The target is a DUF952 domain-containing protein from Ignavibacteriota.

Target sequence: MIYHIIHKSDWVNTFGKEFYEPSSIVKEGFIHCSPAEKILDSCNNFFKHETGLLILCIDESKVRAEIKWEDLYDTGFNFPHIYGKLNKDAVIKTAEIGTDVNGEFVLPEDIFI

Starting minibinder sequence: NQEEEEEREYAESYRYRKFGLRQLYERLKAAGGDPEFLREVERLLAAPPAEFFRESREMIEIVKARLRKLEQ

Predicted structure:
């Protein structure tokens, strides 16, 4: 299972489409994803102070595009990148995410089931 | 609207790269990187998003190469 952070409005804009095609495909060549152990860090590091966020829970075995596990910044950890548009039938669940009183993101309890 | 969606997605790509380059910069500074080059990286980190995105890919590779030399 790999995870993608998206604004809810962007996900709603895909309704009725077979694929999700963020501009990162054109600009960077891939869709940014995180493994389970990094998804909370990704929220806090890259989406600090943002609201209206959704996590797409993606079954890797259903993804049609190539997935590369890469370490673009020599951090010592590889992150999954989807090199192409995402077939939406690979998204098995979505979960809303928000922050606690201290502004730290909190994962929904059932996100990993 | 497509322009608004692209601006949001552009900002998302910008955040990943900016965070990544900031981390590399801090490592280079801690490793004793050249002060004049460090100032150039700082200038790019402070640049408007379009300029940053255009130039950051190459800068990231340069910083990584300098770090590998200093950390070995």
């Amino acid at each position: 299972m790999i995870y993608h952070i998206i604004h809810k409005s962007d996900w709603v804009n895909t309704f009725g489409k077979e694929f999700y095609e963020p501009s990162s495909i054109v600009k960077e060549g891939f869709i940014h994803c995180s493994p389970a152990e990094k998804i909370l860090d990704s929220c806090n590091n890259f989406f600090k102070h943002e609201t209206g966020l959704l996590i797409l829970c993606i079954d890797e075995s259903k993804v049609r595009a190539e997935i590369k596990w890469e370490d673009l910044y020599d951090t010592g950890f590889n992150f999954p990148h989807i090199y192409g548009k995402l077939n939406k039938d690979a998204v098995i669940k979505t979960a809303e995410i928000g922050t606690d009183v201290n502004g730290e993101f909190v994962l929904p309890e059932d996100i990993f089931i | 609207n497509q322009e608004e969606e692209e601006e949001r997605e552009y900002a998302e790509s910008y955040r990943y790269r900016k965070f990544g380059l900031r981390q590399l910069y801090e490592r280079l500074k801690a490793a004793g990187g050249d002060p004049e080059f460090l100032r150039e990286v700082e200038r790019l980190l402070a640049a408007p998003p379009a300029e940053f995105f255009r130039e950051s890919r190459e800068m990231i590779e340069i910083v990584k190469a300098r770090l590998r030399k200093l950390e070995q």

Nobody has measured binding here: every structure and every effect we look at is a computed prediction.

## Mutant 1: positions 19 and 27

We begin with phenylalanine 19 to tryptophan and arginine 27 to lysine, and the predicted effect on binding is neutral. The larger ring keeps the target's Phe46 but trades Asn45 for Tyr73 and Thr75. The binder's new lysine, like the arginine, hydrogen-bonds to the backbone of target Asp74. Elsewhere, gains along the binder's first helix may offset losses at Asp74 and Phe47. The starting design remains our template, the best design so far.

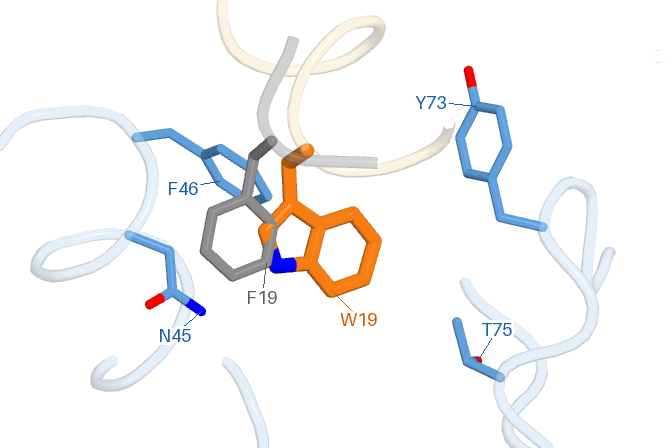
Phenylalanine 19 to tryptophan near target Asn45, Phe46, Tyr73 and Thr75, with the old side chain gray, the new one orange and the target's residues blue. These views use one predicted model apiece and draw its polar contacts as dashes; a bond that most other predictions lack is treated as absent in the text.

## Mutant 2: positions 12 and 53

Next come glutamate 12 to aspartate and phenylalanine 53 to tryptophan. Judged against the template, their predicted effect is an improvement. Position 12 only grazes the target with either acid. Trp53, in the binder's fourth helix, lies against target Lys27 and Glu28 as the phenylalanine did, and its broader ring may cover them better. Binder Glu9 also settles against that lysine, while Arg17 loses its salt bridge to Glu28. We can't divide the credit, and both mutations enter the template.

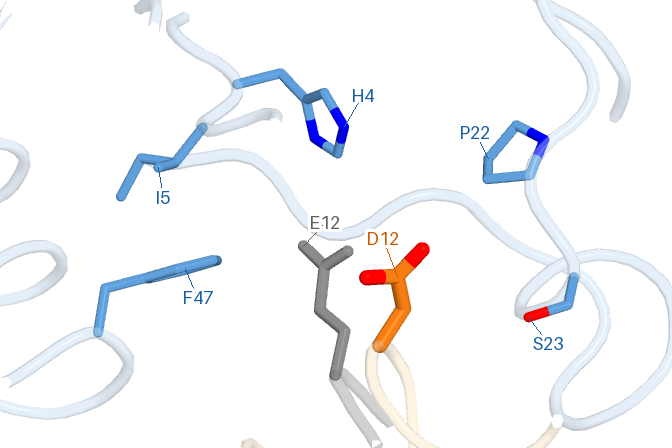
Glutamate 12 to aspartate, with target His4, Ile5, Pro22, Ser23 and Phe47.

## Mutant 3: positions 10 and 16

With tyrosine 10 to histidine and tyrosine 16 to phenylalanine, predicted affinity goes down. His10 adds a hydrogen bond to target Lys27, and Phe16 still meets target His32, Phe46 and Phe47, so the cost may lie elsewhere. Binder Ser13 loses its hydrogen bond to target Glu28, and binder Glu5 and Asp12 approach target Asp10, a like charge. We keep the template.

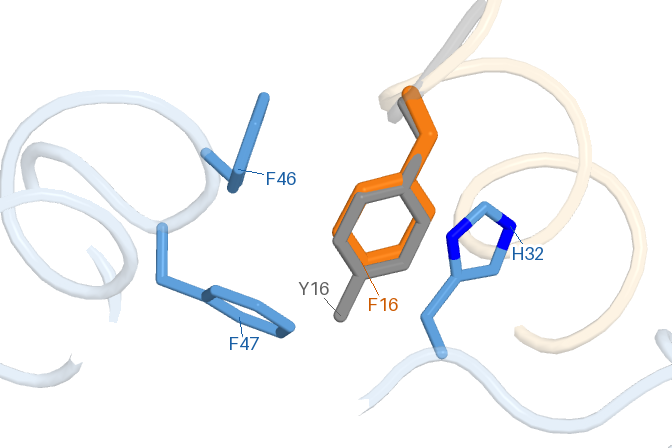
Tyrosine 16 to phenylalanine, with target His32, Phe46 and Phe47.

## Mutant 4: positions 16 and 27

Now take tyrosine 16 to histidine with arginine 27 to lysine. In silico, affinity falls far below the template's. The binder's Lys27 preserves the bond to the target's Asp74 backbone. His16 holds target His32 and Phe46 but misses Phe47, and a small polar ring may suit this aromatic patch poorly. Binder Lys64 also loses its salt bridge to Asp74. Neither mutation is kept.

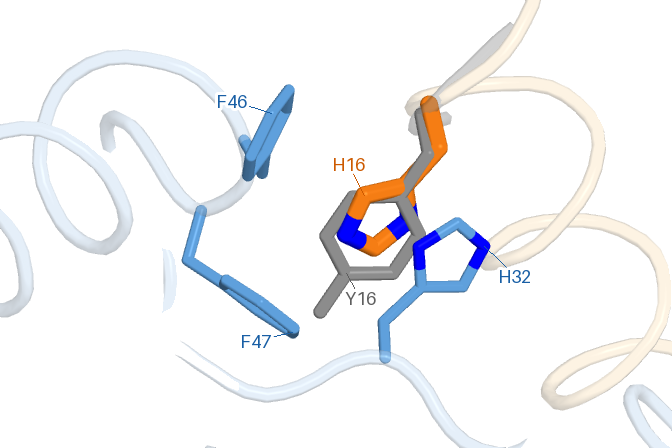
Tyrosine 16 to histidine beside target His32, Phe46 and Phe47.

## Mutant 5: positions 9, 13 and 19

Under glutamate 9 to lysine, serine 13 to valine and phenylalanine 19 to tyrosine, modelled affinity hardly moves. Position 9 lets go of the target, including its salt bridge to Lys27. Val13 cannot hydrogen-bond to target Glu28 and leans on that lysine instead. Tyr19 adds a hydrogen bond to target Asn45, which perhaps compensates. The template stands.

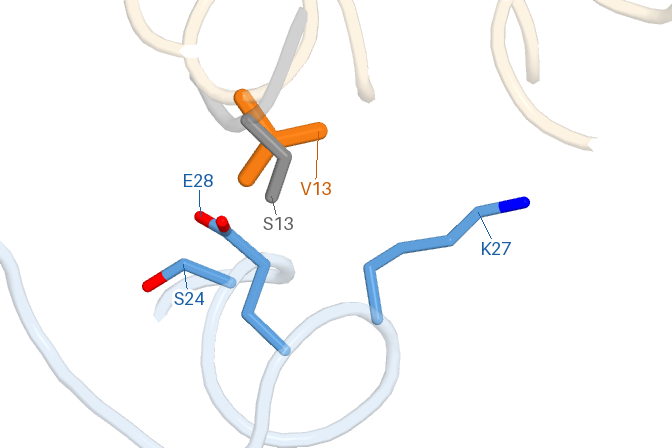
Serine 13 to valine, with target Ser24, Lys27 and Glu28.

## Mutant 6: positions 9 and 24

Once we put in glutamate 9 to methionine and leucine 24 to phenylalanine, the binder is predicted to hold the target much more loosely. Met9 gives up the salt bridge to target Lys27, but the previous mutant lost that without a net penalty. Phe24 spreads from target Tyr73 onto Asp74, and binder Lys64 and Arg68 both lose their salt bridges to that aspartate. The ring may be crowding them out. We drop the pair.

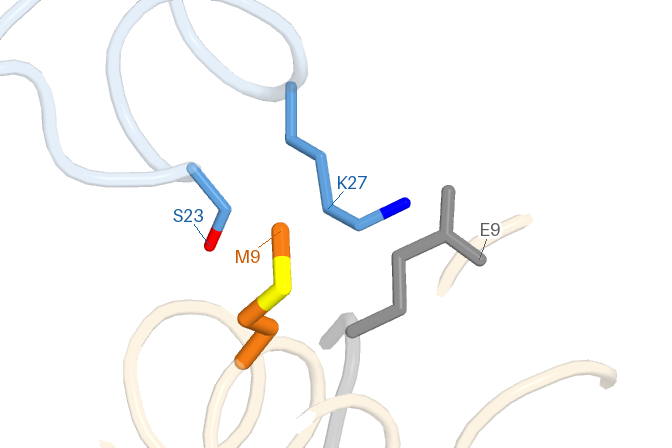
Glutamate 9 to methionine near target Ser23 and Lys27.

## Mutant 7: positions 16 and 19

Tyrosine 16 to phenylalanine, paired with phenylalanine 19 to isoleucine, is predicted to be unfavorable for binding. Phe16 keeps the tyrosine's partners, but Ile19 touches only target Phe46 and no longer reaches Asn45. A branched side chain may cover this surface less well than a ring. Still, both Phe16 mutants have declined, so the missing hydroxyl could matter too. The template is unchanged.

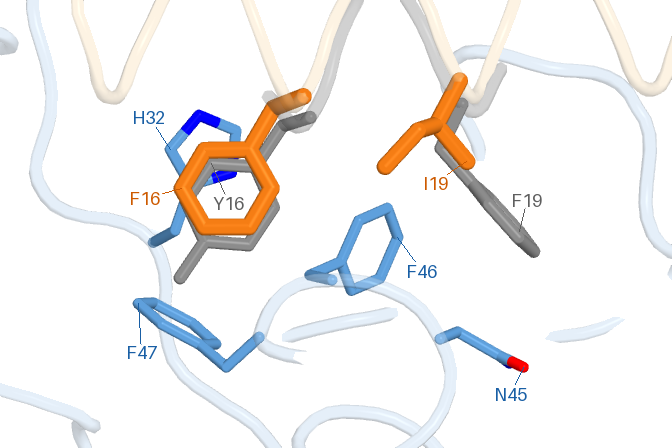
Tyrosine 16 to phenylalanine and phenylalanine 19 to isoleucine, with target His32, Asn45, Phe46 and Phe47.

## Mutant 8: positions 9 and 17

The expected effect of glutamate 9 to tyrosine and arginine 17 to lysine, relative to the template, is weaker binding. Tyr9 rests on target Lys27 and makes a backbone hydrogen bond with it, but the salt bridge and the bond to target Ser23 are gone. Position 17 only skims the target either way. Since mutant 5 tolerated losing Glu9, these contacts don't settle the cause. We keep neither mutation.

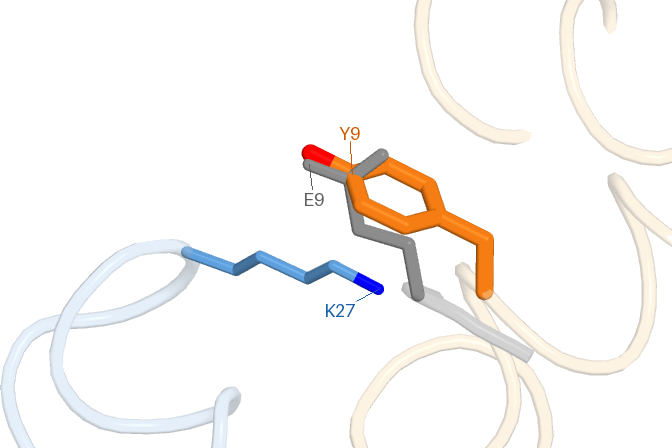
Glutamate 9 to tyrosine beside target Lys27.

## Mutant 9: positions 10 and 20

For tyrosine 10 to glutamate and glycine 20 to valine, predicted affinity drops sharply. The mutant has no reliable placement on the target, so we can only reason from the template. There, Tyr10 lies against target Lys27, and Gly20 just brushes target Tyr73. Glutamate removes a packing ring, and valine may need room that isn't there. Both are discarded.

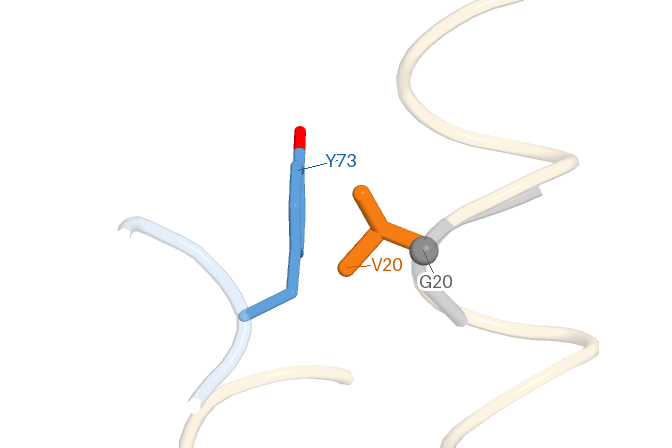
Glycine 20 to valine near target Tyr73, with the mutant laid onto the template's pose.

## Mutant 10: positions 2 and 60

Here we have glutamine 2 to glutamate and isoleucine 60 to valine, and computed affinity improves over the template. Position 2 has no lasting target contact before or after. Val60, one carbon smaller, sits against target Tyr73 just as isoleucine did. It may fit more comfortably, but the contacts show no clear reason for the gain. This mutant becomes the template.

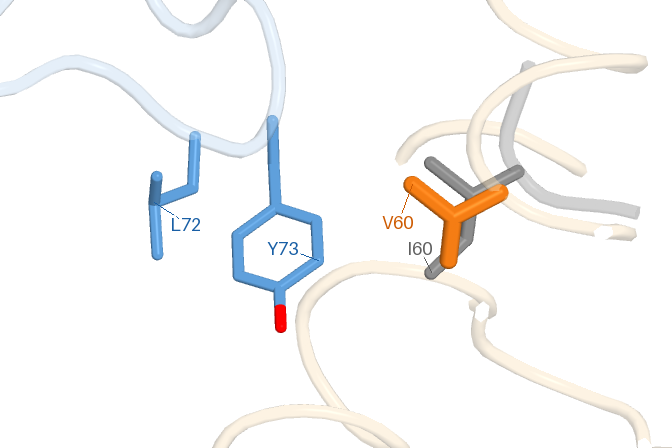
Isoleucine 60 to valine, with target Leu72 and Tyr73.

## Mutant 11: positions 16 and 54

Under tyrosine 16 to isoleucine and arginine 54 to glutamate, predicted affinity rises. Ile16 keeps target His32 and Phe46, while both it and binder Arg15 lose Phe47. So reaching Phe47 from position 16 looks dispensable, and a compact nonpolar group may be enough. Position 54 makes no stable target contact, although its charge reversal could contribute indirectly. We carry both forward.

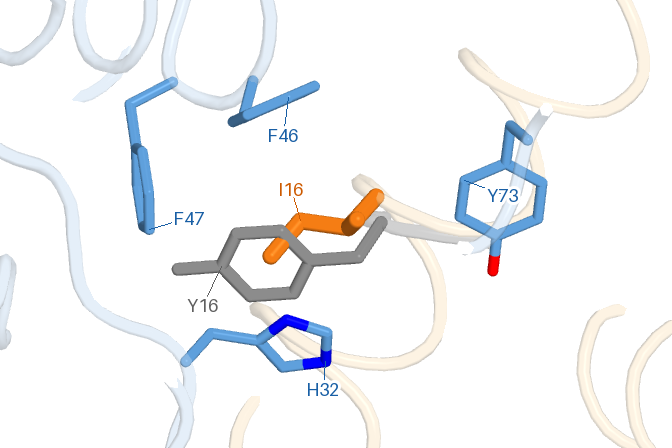
Tyrosine 16 to isoleucine among target His32, Phe46, Phe47 and Tyr73.

## Mutant 12: positions 16 and 27

With isoleucine 16 to histidine and arginine 27 to lysine in place, the binder is expected to bind far more weakly. Yet His16 touches the same target residues, His32 and Phe46, and the lysine keeps the bond to the target's Asp74 backbone. Perhaps the cost is burying histidine's polar nitrogens without good partners. We stay with the template.

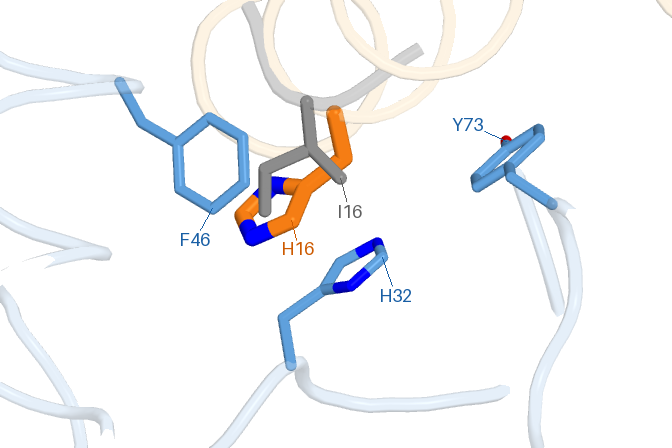
Isoleucine 16 to histidine, with target His32, Phe46 and Tyr73.

## Mutant 13: positions 11, 16 and 27

Alanine 11 to glycine, isoleucine 16 to histidine and arginine 27 to lysine are together unfavorable for predicted binding. Positions 16 and 27 behave as before, and Gly11, in a binder loop, now grazes target Ser23. The glycine is the only difference from mutant 12, and the decline is smaller, so a more flexible loop may help. The template still holds.

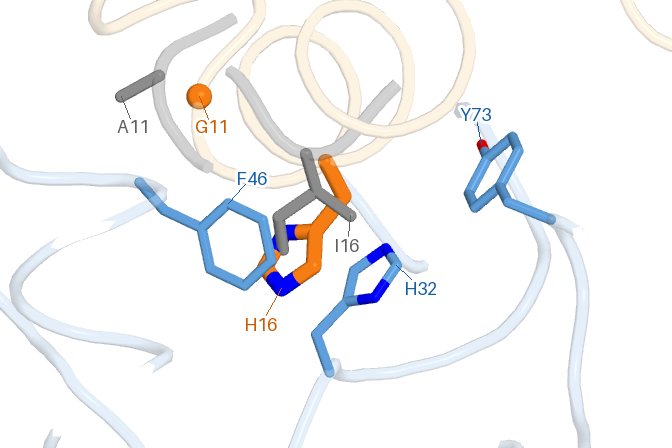
Isoleucine 16 to histidine and alanine 11 to glycine, with target His32, Phe46 and Tyr73.

## Mutant 14: positions 16 and 50

Against the template, the modelled effect of isoleucine 16 to histidine with alanine 50 to leucine is a large loss of affinity. Neither residue at position 50 engages the target. His16 again meets target His32 and Phe46, and binder Asp12 comes near the like charge of target Asp10. This time binder Arg27 is untouched, which points toward histidine as the shared problem. We set both mutations aside.

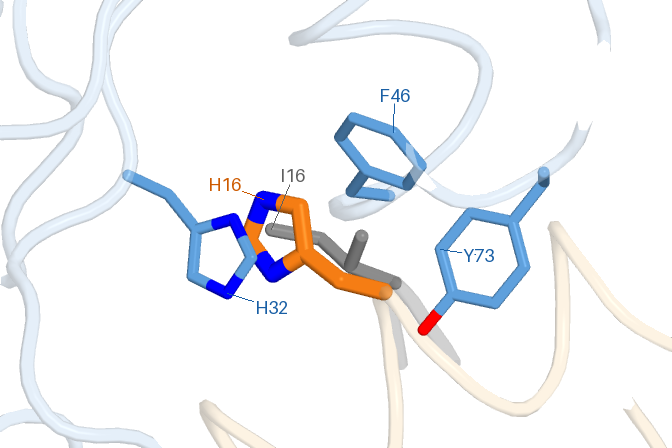
Isoleucine 16 to histidine near target His32, Phe46 and Tyr73.

## Mutant 15: positions 39 and 69

With arginine 39 to alanine and lysine 69 to arginine, predicted affinity is flat. These positions, in the binder's third and fourth helices, make no persistent target contact in either form, which probably explains the indifference. The template carries on without them.

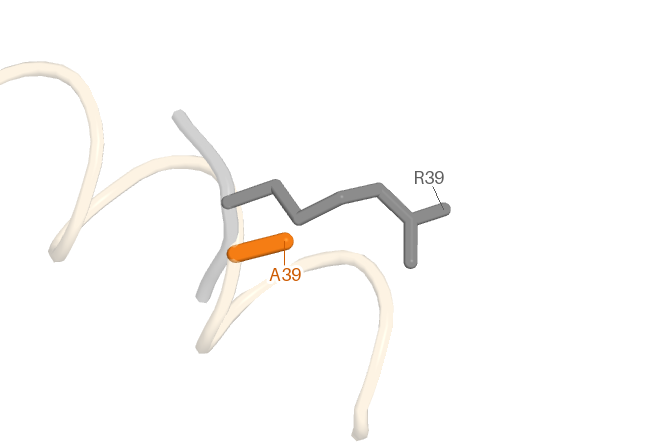
Arginine 39 to alanine, with no target residue close enough to draw.

## Mutant 16: positions 12 and 60

Now consider aspartate 12 to phenylalanine and valine 60 to isoleucine, for which computed affinity declines. The aspartate only skirted the target, whereas Phe12 presses against its His32, Phe46 and Phe47. Ile60 stays on target Tyr73 but reverses part of an earlier gain, and binder Glu5 closes in on the negative charge of target Asp10. Either could outweigh the added packing. Neither mutation goes forward.

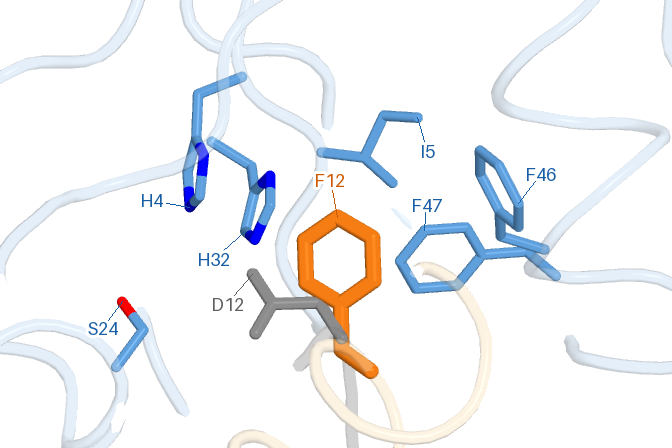
Aspartate 12 to phenylalanine, with target residues including His32, Phe46 and Phe47.

## Mutant 17: positions 11, 27 and 67

Under alanine 11 to glycine, arginine 27 to lysine and leucine 67 to valine, modelled affinity moves up. Gly11 brushes target Ser23, the lysine maintains the bond to the target's Asp74 backbone, and position 67 stays out of contact. These small changes don't single out a cause, though mutant 13 hinted that the glycine helps. All three join the template.

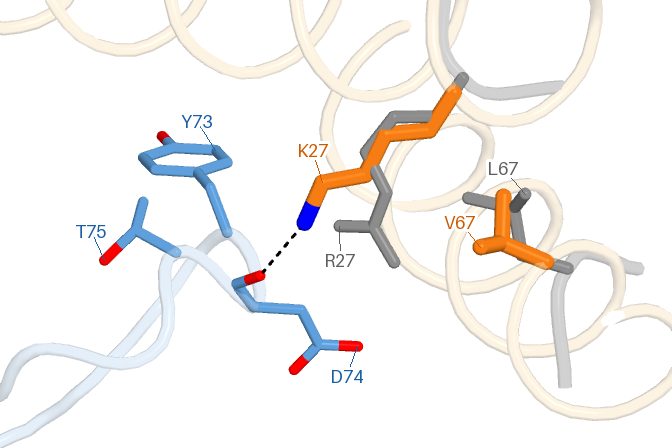
Arginine 27 to lysine and leucine 67 to valine, with target Tyr73, Asp74 and Thr75.

## Mutant 18: positions 16 and 18

When we introduce isoleucine 16 to histidine and lysine 18 to arginine, the binder is predicted to grip less tightly. Position 18 has no regular partner on the target, and His16 retains target His32 and Phe46. Histidine has now accompanied a decline in every combination, consistent with a polar ring being unwelcome here. We keep the template.

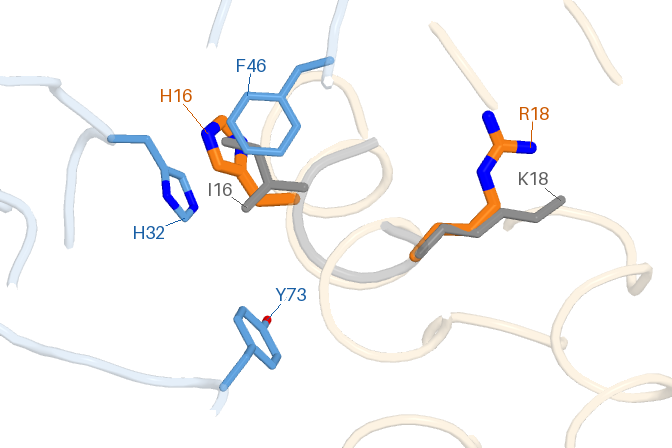
Isoleucine 16 to histidine and lysine 18 to arginine, with target His32, Phe46 and Tyr73.

## What the target asks for

Our best design is mutant 17, which combines the mutations of mutants 2, 10, 11 and 17. It is predicted to bind far better than the starting design, with a confidently modelled interface.

Final sequence: NEEEEEEREYGDSYRIRKFGLRQLYEKLKAAGGDPEFLREVERLLAAPPAEFWEESREMVEIVKARVRKLEQ

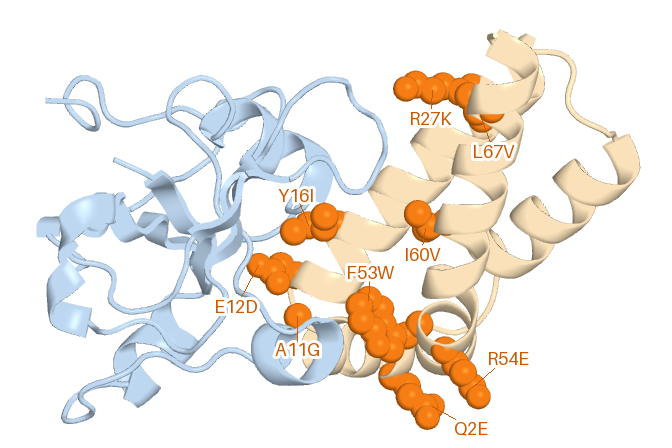
The whole final complex, with the target pale blue, the binder pale orange and side chains that differ from the start as orange spheres.

So what do the predictions favor? At the target's aromatic patch of His32, Phe46 and Phe47, they favor a compact hydrophobic residue at binder position 16 and a ring at 19. Binder Asp12 and Arg15 lie against Phe47, and Arg15 also pairs with target Glu50.

Around the target's Lys27 and Glu28, they favor aromatic cover from binder Tyr10 and Trp53. Ser13 and Arg17 provide polar partners for Glu28, and Arg57 bonds to the lysine's backbone.

At the target's Tyr73, they favor modest nonpolar side chains, Leu24 and Val60, with glycine at 20. The target's Asp74 is met by the binder's basic Lys27, Lys64 and Arg68, and its Asp10 by binder Arg8.

The clearest thing to avoid is histidine at 16. More tentatively, because the mutations came in combinations, the predictions argue against extra bulk at 20 or 24, giving up the rings at 10 or 19, and letting acidic side chains crowd the target's Asp10.